# An antibody Fv against a Bacteroidota acyl-CoA-binding protein

The binder covers a loop and the adjoining helical surface of an acyl-CoA-binding protein from Bacteroidota, a patch that mixes hydrophobic and polar side chains. All structures here are models, and every effect on binding is predicted from them rather than measured.

Target sequence: MTIEEQFEIAKQKILTLEEKPGNETMLELYRFNKQAIVGDLNIDPPKMFDFVAAAKYNAWKSVTGMSREEAMSKYINLVETLTENKRKMY

Starting design: VH: QVQLVQSGSELKKPGASVKVSCKASGYTITSNPMNWVRQAPGQGLEWMGWIREGAGLTTYAQGFTGRFVFSLDTSVSTAYLQISSLKAEDTAVYYCARALSERRGGKPPVLGMDVWGQGTTVTVSS VL: DIQMTQSPSTLSASVGDRVTITCRASQSISSWLAWYQQKPGKAPKLLIYKASTLQSGVPSRFSGSGSGTEFTLTISSLQPDDFATYYCQQLYNIYLTFGQGTKLEIK

Predicted starting complex, target first:
Amino acid sequence: MTIEEQFEIAKQKILTLEEKPGNETMLELYRFNKQAIVGDLNIDPPKMFDFVAAAKYNAWKSVTGMSREEAMSKYINLVETLTENKRKMY
Amino acid sequence: QVQLVQSGSELKKPGASVKVSCKASGYTITSNPMNWVRQAPGQGLEWMGWIREGAGLTTYAQGFTGRFVFSLDTSVSTAYLQISSLKAEDTAVYYCARALSERRGGKPPVLGMDVWGQGTTVTVSS
Amino acid sequence: DIQMTQSPSTLSASVGDRVTITCRASQSISSWLAWYQQKPGKAPKLLIYKASTLQSGVPSRFSGSGSGTEFTLTISSLQPDDFATYYCQQLYNIYLTFGQGTKLEIK
Repeated sequence: MTIEEQFEIAKQKILTLEEKPGNETMLELYRFNKQAIVGDLNIDPPKMFDFVAAAKYNAWKSVTGMSREEAMSKYINLVETLTENKRKMY
Repeated sequence: QVQLVQSGSELKKPGASVKVSCKASGYTITSNPMNWVRQAPGQGLEWMGWIREGAGLTTYAQGFTGRFVFSLDTSVSTAYLQISSLKAEDTAVYYCARALSERRGGKPPVLGMDVWGQGTTVTVSS
Repeated sequence: DIQMTQSPSTLSASVGDRVTITCRASQSISSWLAWYQQKPGKAPKLLIYKASTLQSGVPSRFSGSGSGTEFTLTISSLQPDDFATYYCQQLYNIYLTFGQGTKLEIK
């Protein structure tokens, strides 16, 4: 199974969570997905008053230079952690 | 009375680390973003970034995304700047400064920096 | 990246003079600009925010004007206490860029 196929499977697995992950985890998923699909940050800095845009921008910028394969691997591992922990609950 | 009091001057060798503290009083430290500003000897002001509570809301200026770490300890109303792998060019005065906002809870827009610490001189020499 | 360019870099003036310092932004920043005064060995002091709003406790001889890309700080009658370095700062986006400073010296 290619890393690309594993990545697509992970994107479907995340939809099976009963509860939305916390904001920090959501930003981690966002940054690895964005880096994997688009590559390095390529947008202008957001306006001062846009909290959501600022958090996303900062998260994506923090993975500048990460390879496509590494970003996919980190996304996959994070999804496995989230879905595996859910399965181990009583 | 709103006050920011910084830790004392530091003399360091290259390769060491330093942690500058900025203790806030007269307001709740989390209600406004805390800026860090660098000024090298004889140079202008350089915005390093700011820390604010919330996932992904801490911002580092270009050039400050590596060896520079902002942190906050709300239990002692103190902001911290940590600089690792110190270089001679890190020799500067470092200021903390409170963001000014006209909105409750320090919400955007930020209008300036209305309260400043006294500055902490960090000297890095062989 | 929003660049802030101040002019002049250094200005010599006498007590009683009218002084104007200019700050230019590389793109429109609307009115999201602050002015600071700094004396040697001291922290900067906020003078003006939102381009033209005077901070509490700042003498009325200080005024700010402009919007978009061109901004001015004016001191209507220079006092001995006003010899300092002045900085503008943009607050339009999440990077709060300073100008390089204007040193105001006694003539």

Numbering runs sequentially along each chain rather than by an antibody scheme. Binder residues are marked VH or VL, and residues without a chain label belong to the target.

At the outset, CDR-H2 lies against the helical surface, including Phe51, Ala55 and Asn58. CDR-L3 follows the loop from Pro45 to Met48, and CDR-H3 reaches Met48, Phe49 and Phe51. Each variant is compared with the working design, the best one so far.

## The heavy chain and the target helices

VH L57P in CDR-H2, together with VH P108R in CDR-H3, is predicted to be damaging. VH Leu57 rests on Phe51 and Ala55, and VH Pro108 on Met48, Phe49 and Phe51, but the variant has no reliable binding pose. Proline may distort CDR-H2, and arginine may suit the hydrophobic patch poorly.

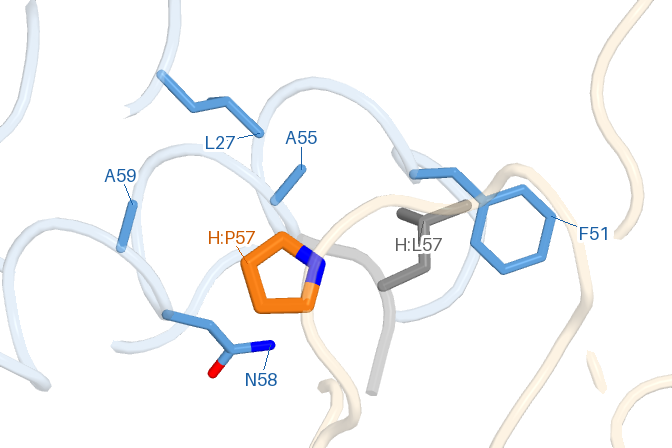
VH L57P near target Phe51, Ala55 and Asn58, with the old side chain in gray, the new one in orange and target residues in blue. In every panel, a dashed line is a polar contact in that particular model; some don't hold up in repeat predictions, and the text doesn't count them.

The CDR-H2 pair VH G56D and VH T59A is predicted to be harmful. VH Gly56 hydrogen-bonds to Asn58 through its backbone, and VH Thr59 bonds to the same residue. The variant cannot be placed with confidence. Alanine lacks the threonine hydroxyl, while aspartate brings negative charge near Glu24, and either could be responsible.

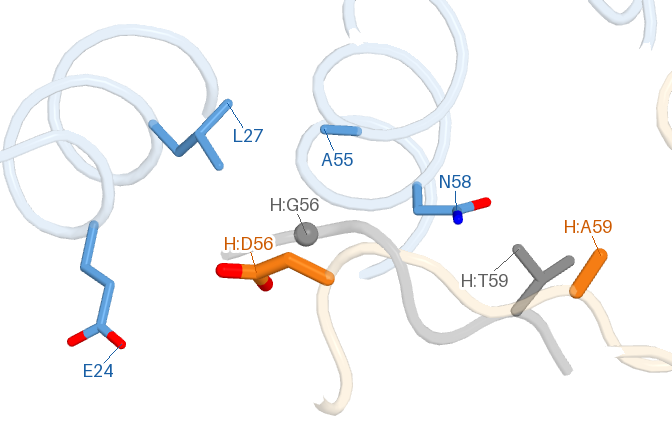
VH G56D and VH T59A with target Glu24, Leu27, Ala55 and Asn58.

VH G56F alone is predicted to be strongly advantageous. The backbone bond to Asn58 survives, and the new ring lies against Leu27, Glu28, Arg31, Ala55 and Ala59. It probably fills space between two helices that glycine leaves empty. Elsewhere, VH Pro33 gains Met48 and Phe51 and VH Trp50 gains Phe51, while VH Ala55 leaves Asn23 and Glu24 and VH Pro108 leaves Phe51. This variant becomes the working design.

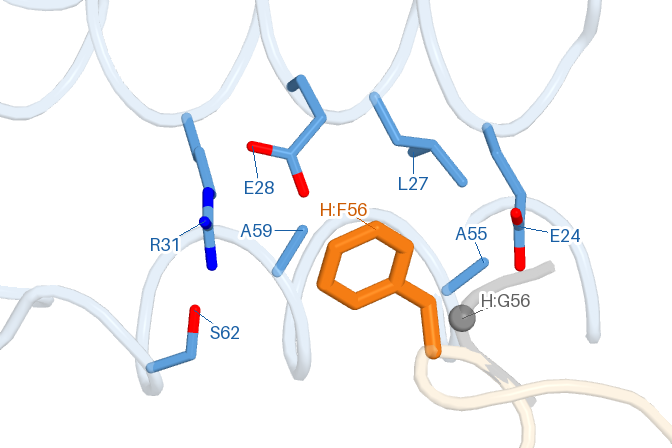
VH G56F among target Leu27, Glu28, Arg31, Ala55 and Ala59.

## CDR-L3 and the neighboring heavy-chain loops

Combining VH S101Y in CDR-H3 with VL I94L in CDR-L3 is predicted to be very damaging. Neither residue at VH 101 makes a lasting contact. VL Leu94 keeps the backbone bond to Pro46 and the packing against Pro46 and Met48, but exchanges Tyr57 for Ala54. VH Trp50 also loses Phe51. Moving the side-chain branch may spoil the fit, though the tyrosine could contribute.

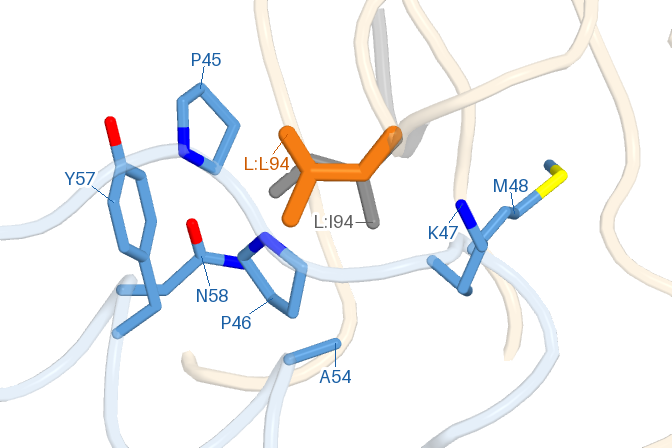
VL I94L beside target Pro46, Met48, Ala54 and Tyr57.

VH L57I with VL I94V is predicted to be severely harmful. The original residues cover Phe51 and Ala55 on the heavy-chain side and Pro46, Met48 and Tyr57 on the light-chain side. No dependable pose emerges for the variant. Both mutations preserve hydrophobicity, which suggests that exact shape matters at one or both sites.

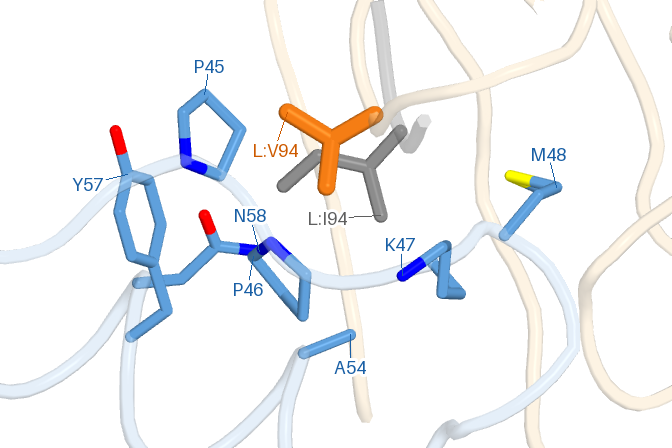
VL I94V, overlaid on the working design's pose, near target Pro46, Met48 and Tyr57.

Two alanine mutations, VH V110A in CDR-H3 and VL Y95A in CDR-L3, are together predicted to be highly damaging. VH Val110 has no persistent contact in the working design, whereas VL Tyr95 lies against Pro45 and Tyr57 and hydrogen-bonds to Lys61. The variant's placement is uncertain. Losing the ring and its hydroxyl is the likelier cause, although the valine may support its own loop.

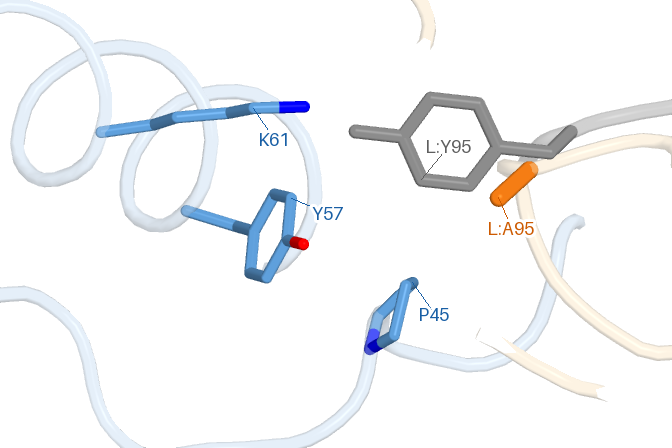
VL Y95A with target Pro45, Tyr57 and Lys61.

For VL I94T plus VL L96Y, both in CDR-L3, the change is predicted to be very harmful. VL Ile94 and VL Leu96 both touch Met48, and the model finds no convincing arrangement once they are replaced. Threonine offers less hydrophobic surface, and tyrosine may crowd the methionine.

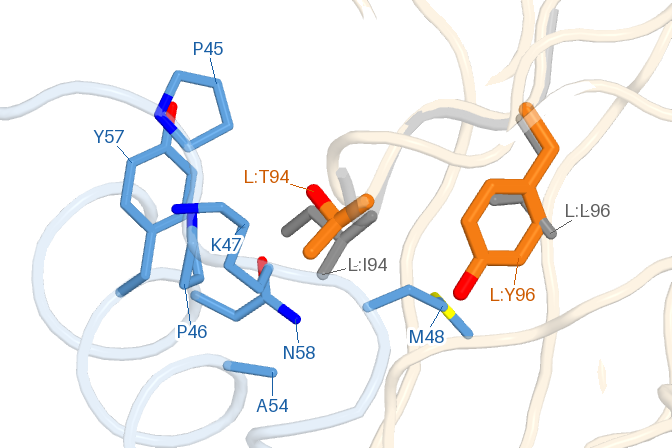
VL I94T and VL L96Y, superimposed on the working design's pose, around target Pro46, Met48 and Tyr57.

VH F56N accompanied by VL L96P is predicted to be severely damaging. The pair removes the ring between the target helices and the leucine against Met48, leaving no trustworthy pose. Small, polar asparagine probably cannot stand in for the ring, and proline may bend CDR-L3 unfavorably.

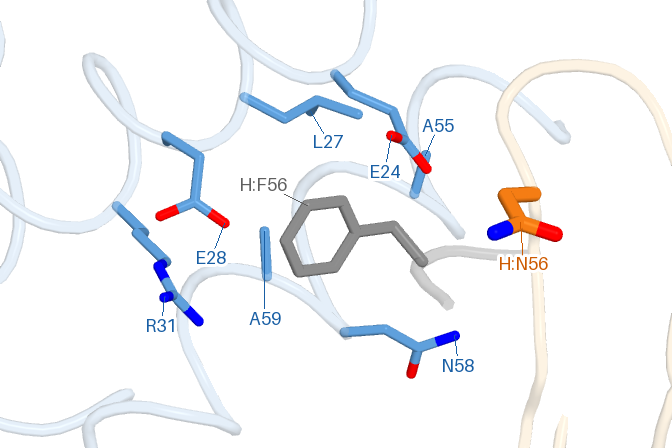
VH F56N, placed on the working design's pose, near target Leu27, Glu28, Arg31, Ala55 and Ala59.

## Around Phe49 and Phe51

VH P108V in CDR-H3, paired with VL W32Q in CDR-L1, is predicted to be helpful. VH Pro108 has no stable contact in the working design, while valine reaches Phe49, a reasonable partner for a small hydrophobic side chain. Neither tryptophan nor glutamine at VL 32 holds a contact with the target. The new packing may explain the gain, but the mutations are not separated. Both are carried forward.

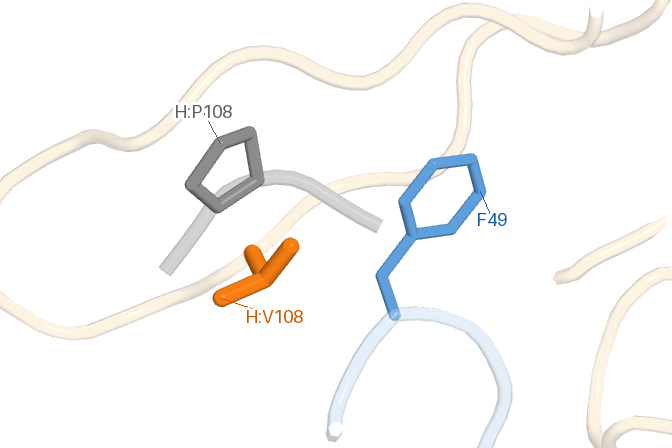
VH P108V next to target Phe49.

In CDR-H2, VH L57A with VH T58L is predicted to be strongly harmful. Alanine gives up the packing against Phe51 and Ala55, and VH Trp50 also loses Phe51. VH Leu58 retains the backbone bond to Asn58, so uncovering Phe51 seems the likelier problem. New contacts from VH Ala55 to Glu24, VH Phe56 to Asn58 and VH Lys107 to Phe49 evidently do not compensate.

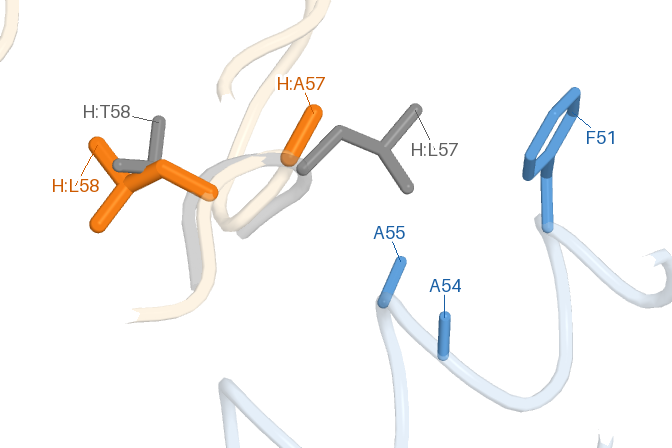
VH L57A and VH T58L with target Phe51, Ala54 and Ala55.

Together, VH R52K in CDR-H2 and VH S101G in CDR-H3 are predicted to be advantageous. Lysine lies against Phe51 as arginine does. VH Ser101 touches Phe49 in the working design, whereas glycine only grazes it. These contacts do not explain the improvement, although glycine might let CDR-H3 settle more easily. Both mutations join the working design.

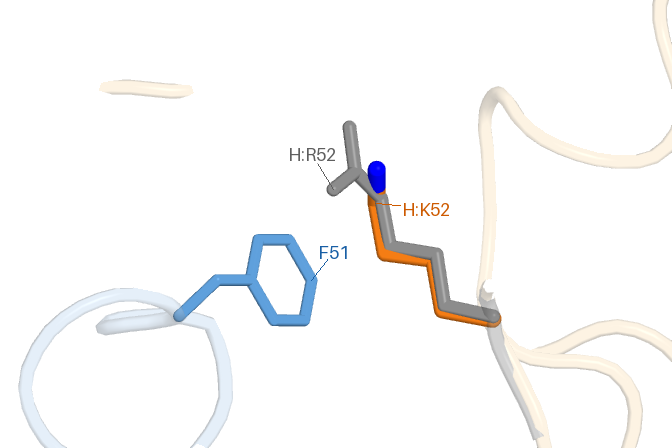
VH R52K beside target Phe51.

VH G101Y with VL I94L is predicted to be very damaging. Tyrosine loses even the glancing contact with Phe49, and VL Leu94 gains Ala54 but leaves Met48 and Tyr57. VL Tyr92 loses its backbone bond to Met48, and VH Pro33 comes away from Phe49. Although VH Lys107 gains Phe49 and VH Val110 gains Met48, the hold on the target loop appears to loosen.

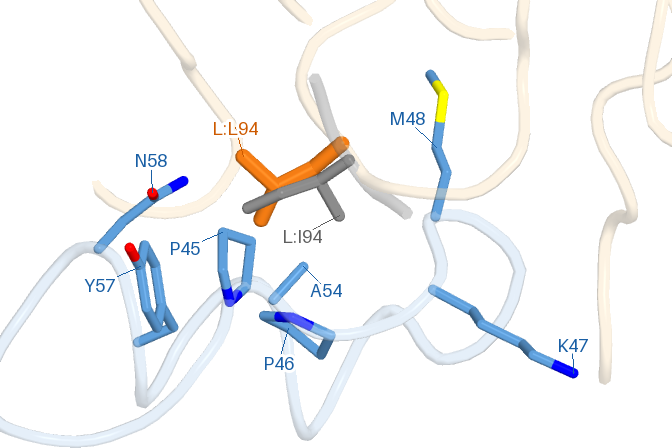
VL I94L with target Pro46, Met48, Ala54 and Tyr57.

Pairing VH G101Y with the reversion VL Q32W is predicted to be highly harmful. Neither new ring finds a steady partner on the target, and the faint contact of VH 101 with Phe49 disappears. VH Lys107 gains a salt bridge to Asp50, so the contacts offer little explanation. A bulky residue at VH 101 may disturb the shape of CDR-H3.

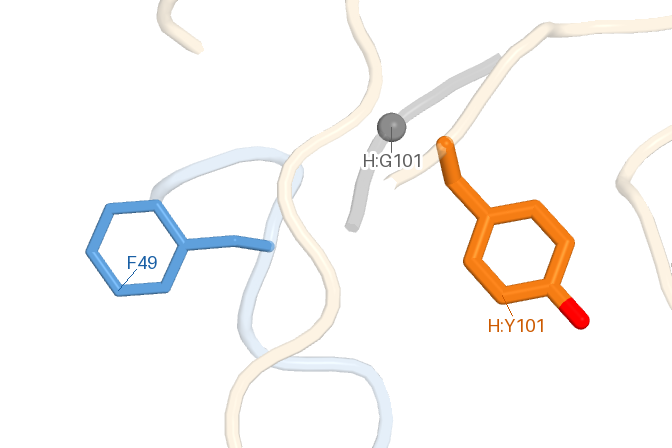
VH G101Y near target Phe49.

## The residues surrounding Met48

On its own, VL I94L is predicted to be harmful. Leucine keeps Met48 and Pro46, including the backbone bond, and adds Pro45 and Ala54, but loses Tyr57. VL Tyr92 loses its packing against Lys47 and its backbone bond to Met48, while VH Trp50 shifts from Phe51 to Ala54. Isoleucine's shape thus seems to keep its neighbors aligned. The penalty is smaller than with VH G101Y present, suggesting that the tyrosine carries its own cost.

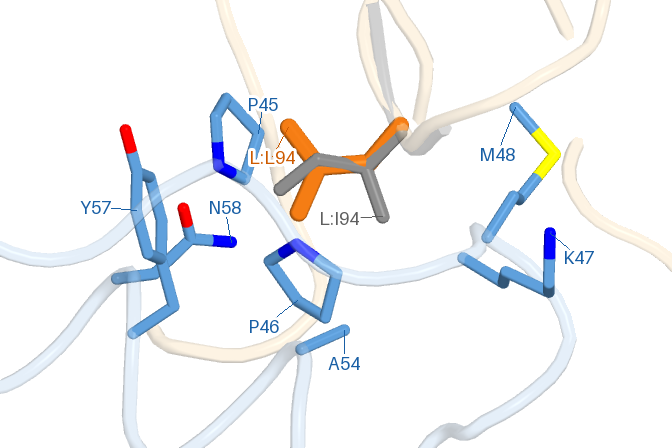
VL I94L among target Pro45, Pro46, Met48, Ala54 and Tyr57.

VL Q32W combined with VL I94L is predicted to be damaging. VL Trp32 makes no lasting contact, and leucine again trades Tyr57 for Pro45 and Ala54. Once more, VL Tyr92 loses its bond to Met48 and VH Trp50 loses Phe51. CDR-H3 gains contacts, with VH Ala99 on Phe49, VH Lys107 on Asp50 and VH Gly106 bonding to the Asp50 backbone. The outcome resembles that of VL I94L alone, so the leucine may account for most of it.

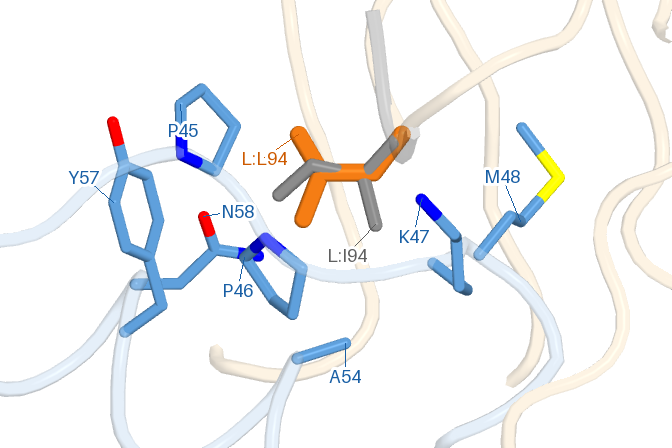
VL I94L beside target Pro45, Pro46, Met48, Ala54 and Tyr57.

VH W50S in CDR-H2 with VH G101T in CDR-H3 is predicted to be severely harmful. VH Trp50 spans Met48 and Phe51, and serine reaches neither. Threonine makes no stable contact, and VH Pro33 loses Met48 and Phe49. VH Ala55, VH Phe56 and VH Lys107 pick up Glu24, Asn58 and Phe49, respectively. Removing the indole probably hollows out the hydrophobic center, though threonine may add to the loss.

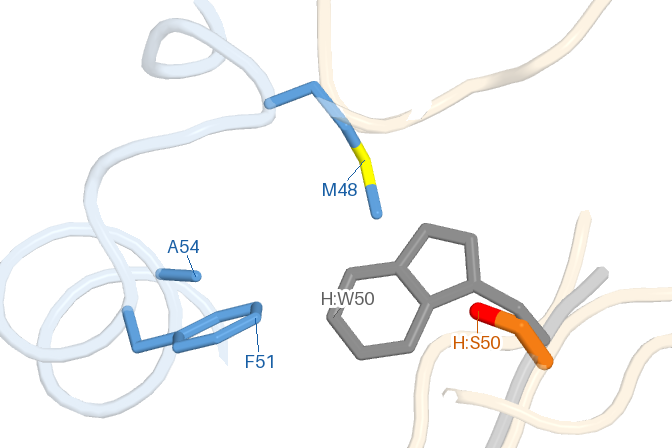
VH W50S with target Met48, Phe51 and Ala54.

## What the target asks of a binder

The best design carries VH R52K, G56F, S101G and P108V, along with VL W32Q. Its interface is modeled with confidence, and it is predicted to bind far better than the starting design.

Final design: VH: QVQLVQSGSELKKPGASVKVSCKASGYTITSNPMNWVRQAPGQGLEWMGWIKEGAFLTTYAQGFTGRFVFSLDTSVSTAYLQISSLKAEDTAVYYCARALGERRGGKVPVLGMDVWGQGTTVTVSS VL: DIQMTQSPSTLSASVGDRVTITCRASQSISSQLAWYQQKPGKAPKLLIYKASTLQSGVPSRFSGSGSGTEFTLTISSLQPDDFATYYCQQLYNIYLTFGQGTKLEIK

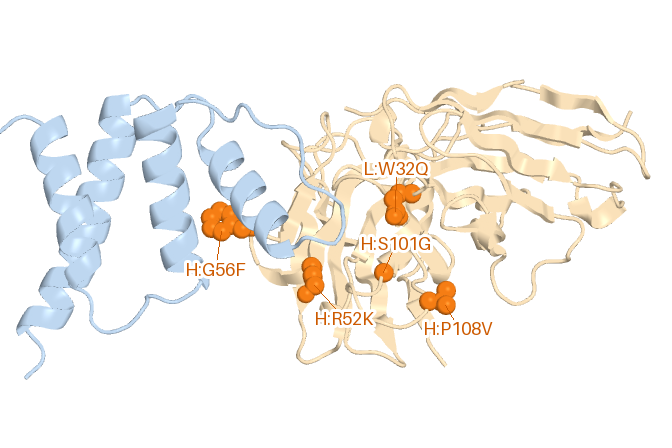
The final complex, with the target in pale blue, the binder in pale orange and side chains that differ from the start as orange spheres.

The predictions favor an aromatic ring at VH 56, lying between the helix bearing Leu27 and Arg31 and the one bearing Ala55 and Ala59. This is the only gain traced to a single mutation. Nearby, Asn58 takes hydrogen bonds from VH Thr59 and the backbones of VH 56 and VH 58.

Met48 and Phe51 appear to need close hydrophobic cover, supplied by VH Pro33, VH Trp50, VH Leu57 and VL Leu96, with VH Lys52 also against Phe51. Along the target loop, the models prefer isoleucine at VL 94, where it reaches Tyr57, and intact backbone bonds from VL Ile94 to Pro46 and VL Tyr92 to Met48. They also favor keeping VL Tyr95 against Pro45, Tyr57 and Lys61.

VH Gly101, VH Val108 and VL Gln32 have no firm contact in the final model and, like VH Lys52, enter only in paired changes, so their individual value is uncertain. The predictions argue against leucine at VL 94 and, less directly, against bulk at VH 101 and shrinking or reshaping the central hydrophobic residues. Added contacts at the rim do not make up for a disturbed center in these models.